Side-chain swaps in a minibinder against an AMP-binding enzyme C-terminal domain

The target was an AMP-binding enzyme C-terminal domain-containing protein from unclassified Candidatus Hydrogenedentes, or possibly one domain of it, with the sequence: MFKTGGENVFPCEIETVLEAHPAVLYSAVIAAPDNIYDEVAHAHVMVVPGAKVTVEELEAWCREHLASFRVPRILRIHPSLPLLASGKVDKLRLREMTEET

The starting design was a 93-residue minibinder with the sequence: SLPLRIKRRVERVVREALRENGLEEVEFSVDASIEGDNLRVAISFKYKDPPWRAVALIPFRLILRGGRVDEDKVVEYVNEKLNIVIREIKALQ

Structure prediction before any mutation:
């Protein structure tokens, strides 16, 4: 859980919306610093191989299903995502691979 | 129109930032719109694969100066997001 402009944001709520999209295989939402909102959602998505979904389509999907403060401000499609032994996305490894807080 | 002026200004900023970082081959598009009390600026980047989308959602109260939009302030907030994407693209090289 983190706060965006004083509102509670739960990464799992955003991940659930993303993974409801038929082209999305895995997702991970990470809180990132923001000069206006304190923290905002950054979304990392792995799509089904061969799917022709765009980042614009995934953002529009989020805007359609989430309040505006929860919509990811950075959205990136990855060829693969690091996974834990449990099968969940390894967010610590993902953060190390992309950026440091 | 304000959205068109912002779009054009941000396109110049993105193009210059990509050039300065040796990323002239990266294609991008910019969208600007008014959403309630916010200016929304969205940029999509295509560098080989995978693509990025970056969004600056800026309340008008932060960018109005004397009843007019301060475009330098808009660019400041856009640069915050732009710099994140540039770092990630460079990390793939």
């Amino acid at each position: 859980m983190f706060k965006t402009g004083g509102e509670n944001v739960f990464p799992c709520e955003i991940e659930t919306v993303l993974e409801a999209h038929p082209a999305v295989l895995y997702s991970a939402v990470i809180a990132a610093p923001d000069n206006i909102y304190d923290e905002v959602a950054h979304a990392h998505v792995m799509v089904v191989p061969g799917a022709k979904v765009t980042v614009e389509e995934l953002e529009a999907w989020c805007r359609e299903h989430l309040a505006s403060f929860r919509v990811p401000r950075i959205l990136r499609i990855h060829p693969s995502l690091p996974l834990l032994a449990s099968g969940k996305v390894d967010k610590l490894r993902l953060r190390e691979m992309t950026e440091e807080t | 129109s304000l959205p068109l002026r912002i779009k054009r200004r941000v396109e110049r900023v993105v193009r210059e930032a990509l050039r300065e970082n040796g990323l002239e081959e990266v294609e991008f598009s910019v969208d600007a719109s008014i959403e309630g009390d916010n200016l929304r600026v969205a940029i999509s980047f295509k560098y080989k694969d995978p693509p990025w989308r970056a969004v600056a959602l800026i309340p008008f109260r932060l960018i109005l100066r004397g009843g007019r939009v301060d475009e330098d302030k808009v660019v400041e907030y856009v640069n915050e997001k732009l710099n994140i994407v540039i770092r990630e693209i460079k990390a793939l090289q």

All structures and binding effects described here came from computation, and none was measured.

In the starting model, the binder's third strand paired with the backbone of target R73, L75 and I77. On one side, the binder's sheet met a target helix bearing V55, E56, E59 and R63. The binder's second helix reached target H42 and R76, along with the target stretch from D34 to I36. Each round applied one or more swaps to the incumbent, the best design up to that point.

1. Two swaps were made together, A to N at position 54 in the third strand and Y to R at position 77 in the second helix. A54 had only grazed target R73 and I74, while Y77 had rested against target I36. The predicted loss was large, and the starting design was kept. The variant could not be placed on the target with confidence, so its contacts were unknown. Arginine may have been a poor partner for the nonpolar I36, or asparagine may have disturbed the pairing strand, but the two effects could not be separated.

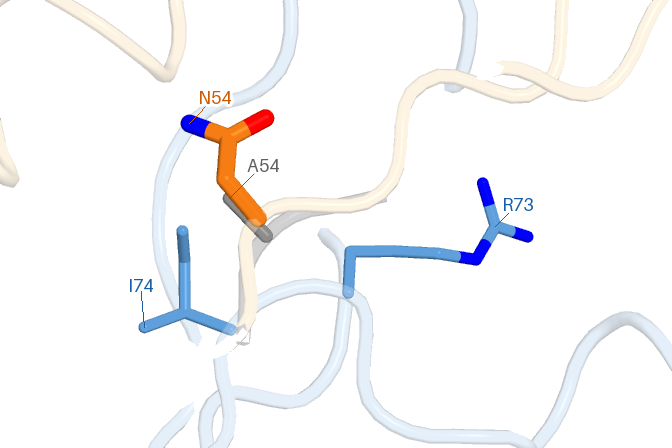
The A to N swap at position 54, laid onto the earlier design's pose, with the old side chain in gray, the new one in orange and target R73 and I74 in blue. Only one of the repeated predictions is pictured each time, with dashes for its possible hydrogen bonds; the text counts only contacts that most of the models share.

2. The swap was R to Y at position 5, in the first helix, where the arginine had made no lasting contact with the target. Predicted affinity increased, and the variant became the incumbent, carrying Y5 forward. The tyrosine made no lasting contact either, so the contacts did not explain the gain. An indirect effect on the binder's own fold was possible.

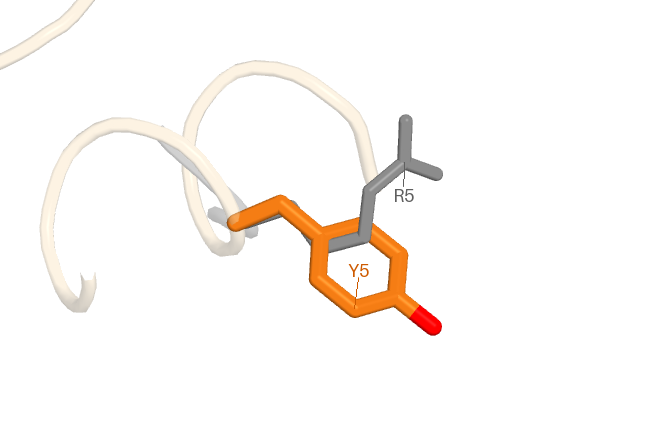
The R to Y swap at position 5, with no target residue near enough to be drawn.

3. This round combined R to E at position 53 in the third strand with E to Y at position 80 in the second helix. R53 had lain against target V55, E56 and E59, forming a salt bridge with E59 and a backbone hydrogen bond with L75. E80 had touched target D34 and N35 and hydrogen-bonded to the N35 backbone, despite sharing the charge of D34. The modelled interface deteriorated sharply, and neither swap was kept. No reliable pose emerged. A carboxylate at position 53 would probably be repelled by target E56 and E59, although the change at position 80 could also have contributed.

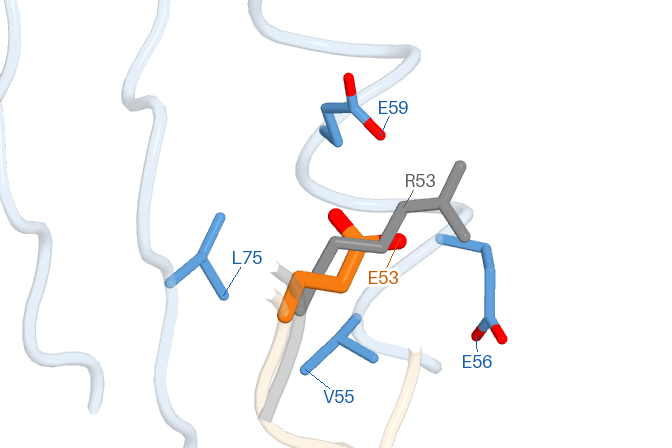
The R to E swap at position 53, laid onto the earlier design's pose, with target V55, E56, E59 and L75.

4. In the second helix, K to I at position 81 replaced a lysine that had formed a salt bridge with target D34. A large predicted loss followed, and the incumbent stood. The isoleucine found no steady partner on the target. In this version of the binder, the charge pair probably helped to hold the second helix against the target, a role that a shorter, uncharged side chain could not fill.

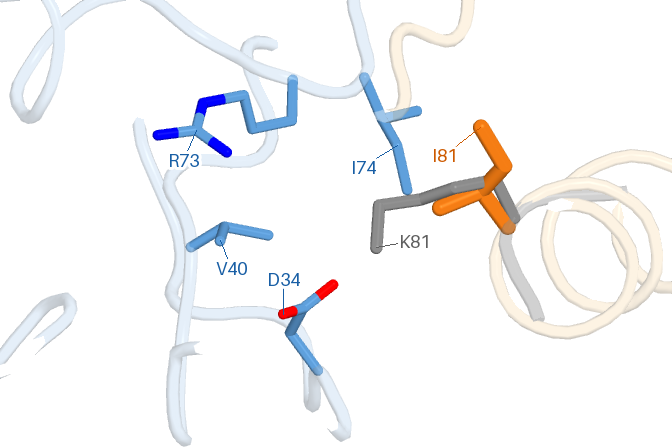
The K to I swap at position 81, with target D34, V40, R73 and I74.

5. The swap R to Y at position 53 removed the arginine that had lain along target V55, E56 and E59 and paired with the charge of E59. Predicted affinity decreased, so R53 stayed. The tyrosine touched the same helix residues and kept the backbone bond to target L75, but the salt bridge was gone, and binder R40 no longer leaned on target R63. This acidic patch appeared to favor a positive charge over packing alone.

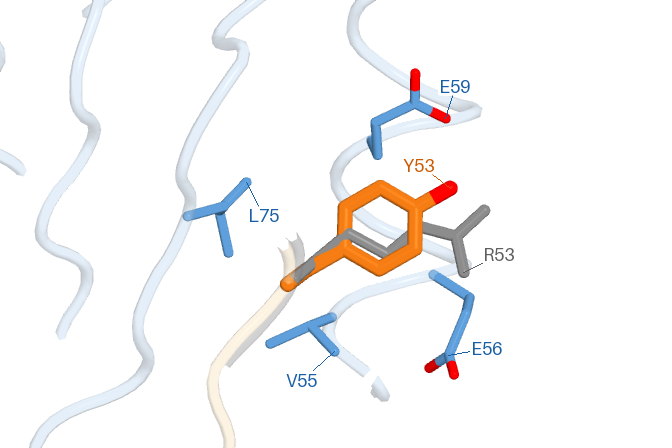
The R to Y swap at position 53, with target V55, E56, E59 and L75.

6. A charge in the second strand was reversed by R to E at position 40. The arginine had formed a salt bridge with target E59 while lying against the like-charged target R63. The result was a predicted loss, and the swap was dropped. E40 paired with R63 but now sat near the like charge of E59. Binder E35 lost its own bridge to R63, while binder R53 gained one to target E56. The glutamate seemed to have taken a partner from E35 while adding negative charge beside an already acidic surface.

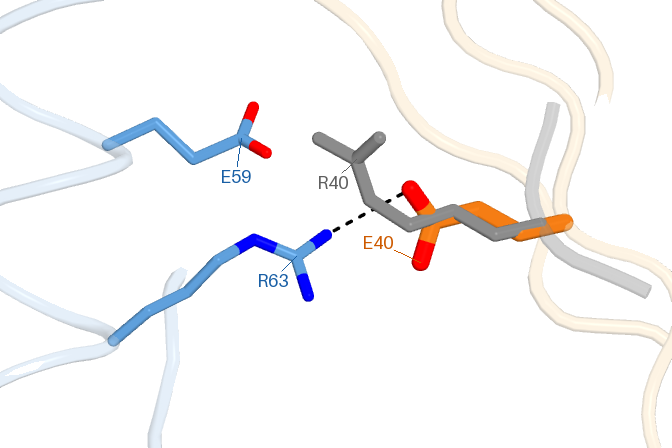
The R to E swap at position 40, with target E59 and R63.

7. Toward the end of the second helix, E to M at position 88 replaced a glutamate that had been salt-bridged to target R76. The modelled interface deteriorated, leaving the incumbent in place. The methionine lay against target E100 instead, and binder I58 lost contact with target I36. Nonpolar contact with a glutamate was probably poor compensation for the charge pair with R76.

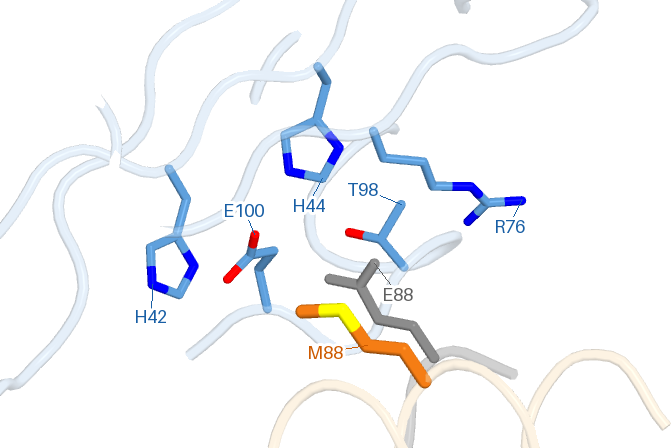
The E to M swap at position 88, with target H42, H44, R76, T98 and E100.

8. The swap was W to Q at position 52, where the third-strand tryptophan had rested on target R76. Predicted affinity decreased steeply, and W52 was retained. The variant had no dependable pose from which to read contacts. An indole ring offers an arginine a broad, electron-rich face that glutamine cannot supply, and losing that surface may have loosened the strand pairing around it.

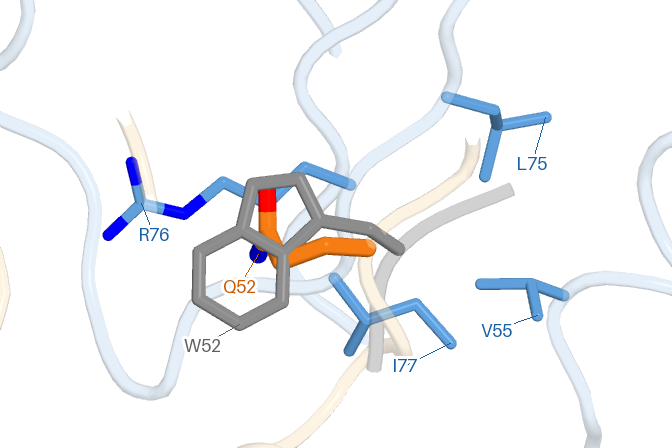
The W to Q swap at position 52, laid onto the earlier design's pose, with target V55, L75, R76 and I77.

9. Neighbors in the third strand were changed together, R to K at position 53 and A to L at position 54. R53 had contacted target V55, E56, E59 and the L75 backbone, whereas A54 had just brushed target R73 and I74. The pair produced a large predicted loss and was discarded. The lysine reproduced the arginine's contacts, including the E59 salt bridge, and the leucine still made only glancing contact. Binder R40 no longer rested on target R63, but so small a change hardly explained the outcome. Leucine may have been too bulky, or lysine an imperfect substitute for arginine, and neither was tested alone.

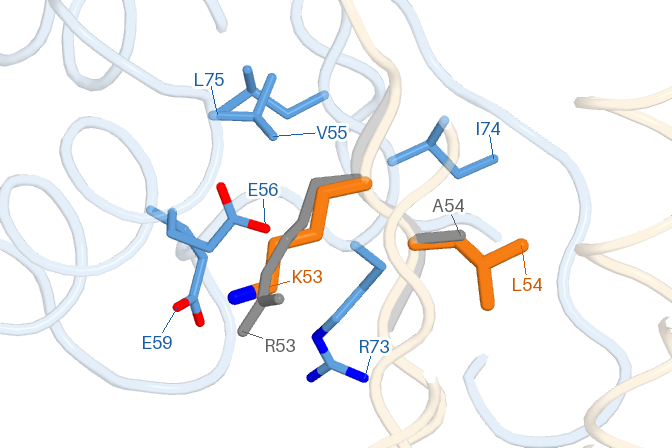
The swaps R to K at position 53 and A to L at position 54, with target V55, E56, E59, R73, I74 and L75.

10. With K to L at position 81, the second helix exchanged its partner for target D34 for a residue well suited to helices. The modelled interface deteriorated markedly, and the incumbent was unchanged. The leucine only skimmed target I74. Hydrogen bonds also disappeared between the backbones of binder P51 and target I77, and between binder E80 and the backbone of target N35. As in round 4, removing the salt bridge seemed costly in this background, here with effects reaching to the end of the strand pair.

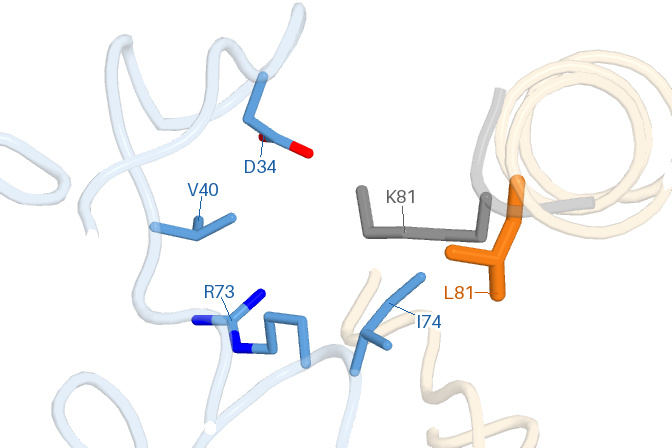
The K to L swap at position 81, with target D34, V40, R73 and I74.

11. The swap V to I at position 55 enlarged a binder residue in the third strand that had touched target R73 and hydrogen-bonded to its backbone. Predicted affinity was essentially unchanged, and the valine was kept. The isoleucine preserved both interactions and also reached target E59. The position apparently had room for a slightly larger branched side chain but drew no benefit from the added contact.

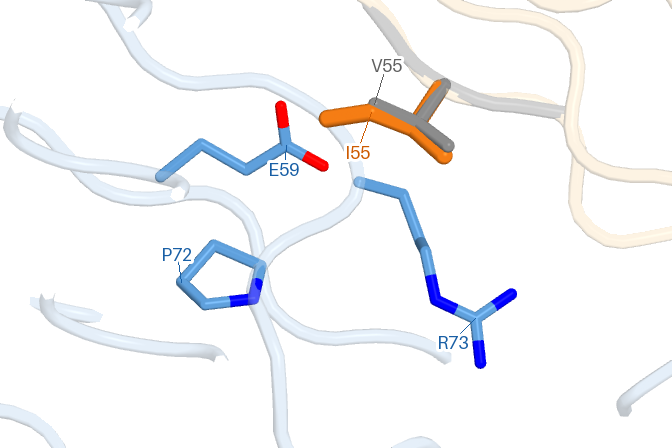
The V to I swap at binder position 55, with target E59, P72 and R73.

12. This round paired P to G at position 51, early in the third strand, with K to I at position 81. P51 had lain against target V55 and made a backbone hydrogen bond with target I77, and K81 had bridged to target D34. The modelled interface improved, and both swaps entered the incumbent. G51 kept the bond to I77 but gave up the contact with V55. I81 grazed target I74, and binder E80 lost its bond to the backbone of target N35. Because this variant differed from that of round 4 only at position 51, the glycine swap accounted for the reversal, although whether I81 helped alongside it remained unknown. The contacts offered no clear reason. Proline restricts the backbone and fits strands poorly, so its removal may have eased the pairing and made the D34 bridge dispensable.

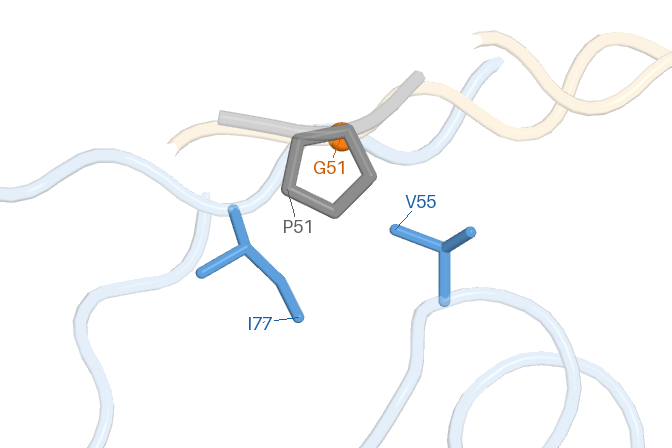
The P to G swap at position 51, with target V55 and I77.

13. At the start of the third strand, P to W at position 50 replaced a proline that had touched target P79 in the incumbent. This gave a predicted gain, and W50 was carried forward. The tryptophan lay against both H78 and P79 of the target. Binder D49 also came against P79, while binder I84 lost contact with target H42. The broad indole probably suited the histidine and proline rings, though removing another proline from the strand may also have helped.

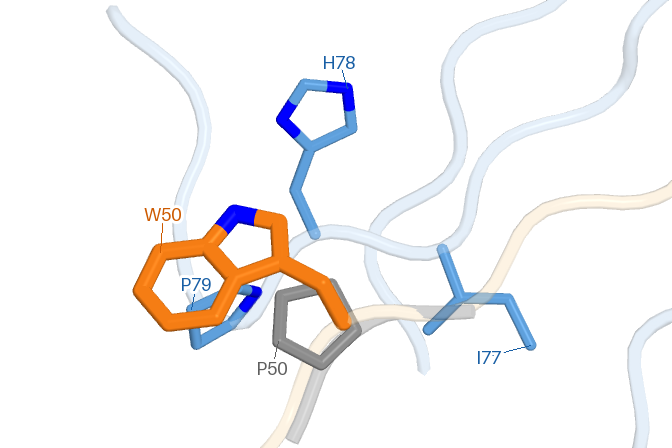
The P to W swap at position 50, with target I77, H78 and P79.

14. In the adjoining loop, D to E at position 49 lengthened a side chain that had rested on target P79. There was no appreciable predicted gain or loss, and D49 remained. The glutamate made the same contact, which suggested that its extra reach found nothing useful at this edge of the site.

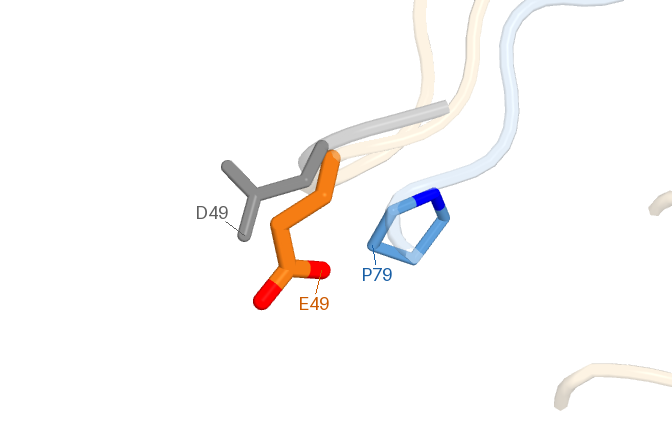
The D to E swap at position 49, with target P79.

15. The swap G to E at position 51 added a side chain where the glycine had offered only a backbone hydrogen bond to target I77. The modelled interface held about level, so the incumbent stayed. E51 retained that bond, touched target V55 and hydrogen-bonded to its backbone, but it also approached the like charge of target E56. Repulsion may have offset the new contacts, or those contacts may have been worth little.

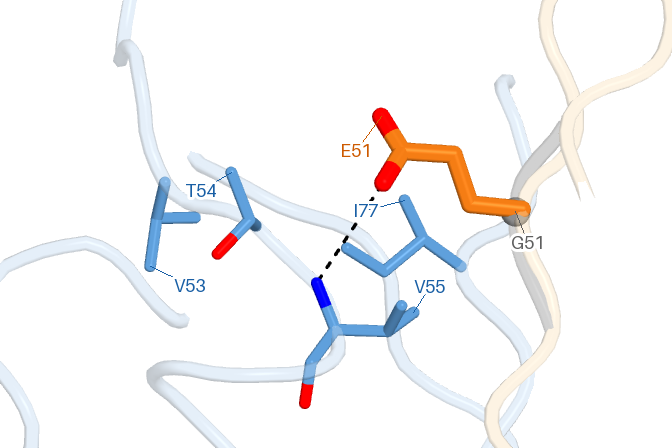
The G to E swap at position 51, with target V53, T54, V55 and I77.

16. With G to Q at position 51, a neutral amide replaced the same glycine, whose backbone had paired with target I77. Predicted affinity again stayed about the same, and G51 was kept. The glutamine preserved the pairing, hydrogen-bonded to the backbone of target V55 and lay against both V55 and I77, while binder A91 reached target T101. Since an uncharged side chain did no better than glycine, repulsion was unlikely to be the main explanation for round 15. The similar results for G, E and Q suggested that the absence of proline was what mattered.

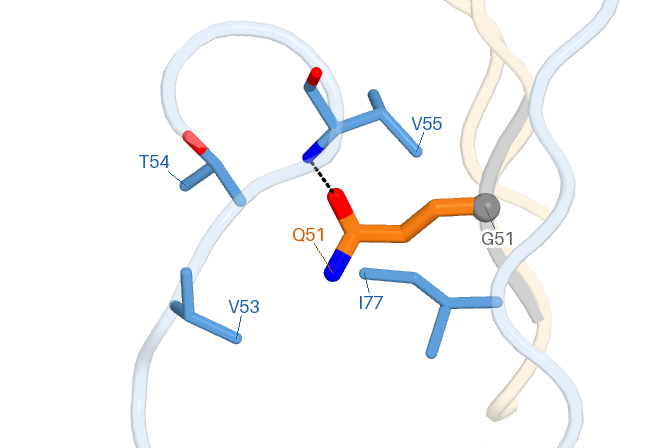
The G to Q swap at position 51, with target V53, T54, V55 and I77.

The best design overall came from round 13. It carried R to Y at position 5, P to W at position 50, P to G at position 51 and K to I at position 81, and it showed a large predicted gain over the start, with a confidently modelled interface. Its sequence was: SLPLYIKRRVERVVREALRENGLEEVEFSVDASIEGDNLRVAISFKYKDWGWRAVALIPFRLILRGGRVDEDKVVEYVNEILNIVIREIKALQ

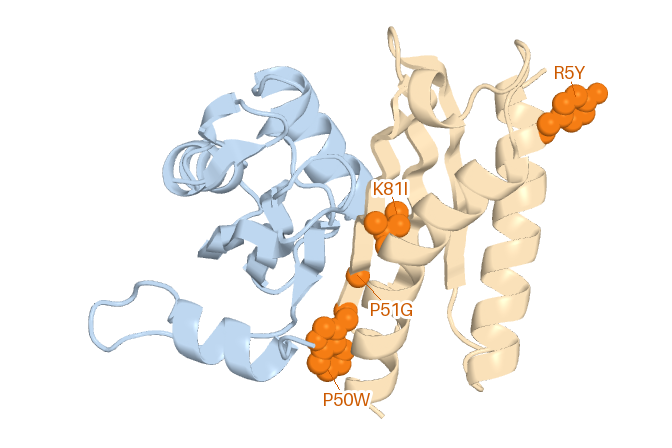
The whole final complex, with the target in pale blue, the binder in pale orange and the side chains that differ from the start as orange spheres.

Against this target, the predictions favored a binder strand paired with the backbone of target R73, L75 and I77. Along that strand they favored tryptophan at position 50 against target H78 and P79, tryptophan at position 52 against target R76, and glycine, glutamate or glutamine between them. Valine and isoleucine served equally at binder position 55. Around the strand they favored matched charges, with arginines at positions 40 and 53 facing target E59 and glutamate at position 88 facing target R76. Tyrosine was preferred at position 5 despite making no steady contact. Binder P59, L62 and Y77 covered target I36, and binder E35 paired with target R63, but none of these was tested alone.

The predictions disfavored reversing the charge at position 40, removing it at position 53 or 88, and trading the ring at position 52 for glutamine. Alanine remained the cautious choice at position 54, since both larger residues came with large predicted losses, though only in double swaps. A nonpolar residue at position 81 was strongly disfavored while proline occupied position 51, yet isoleucine was accepted there once that proline was gone.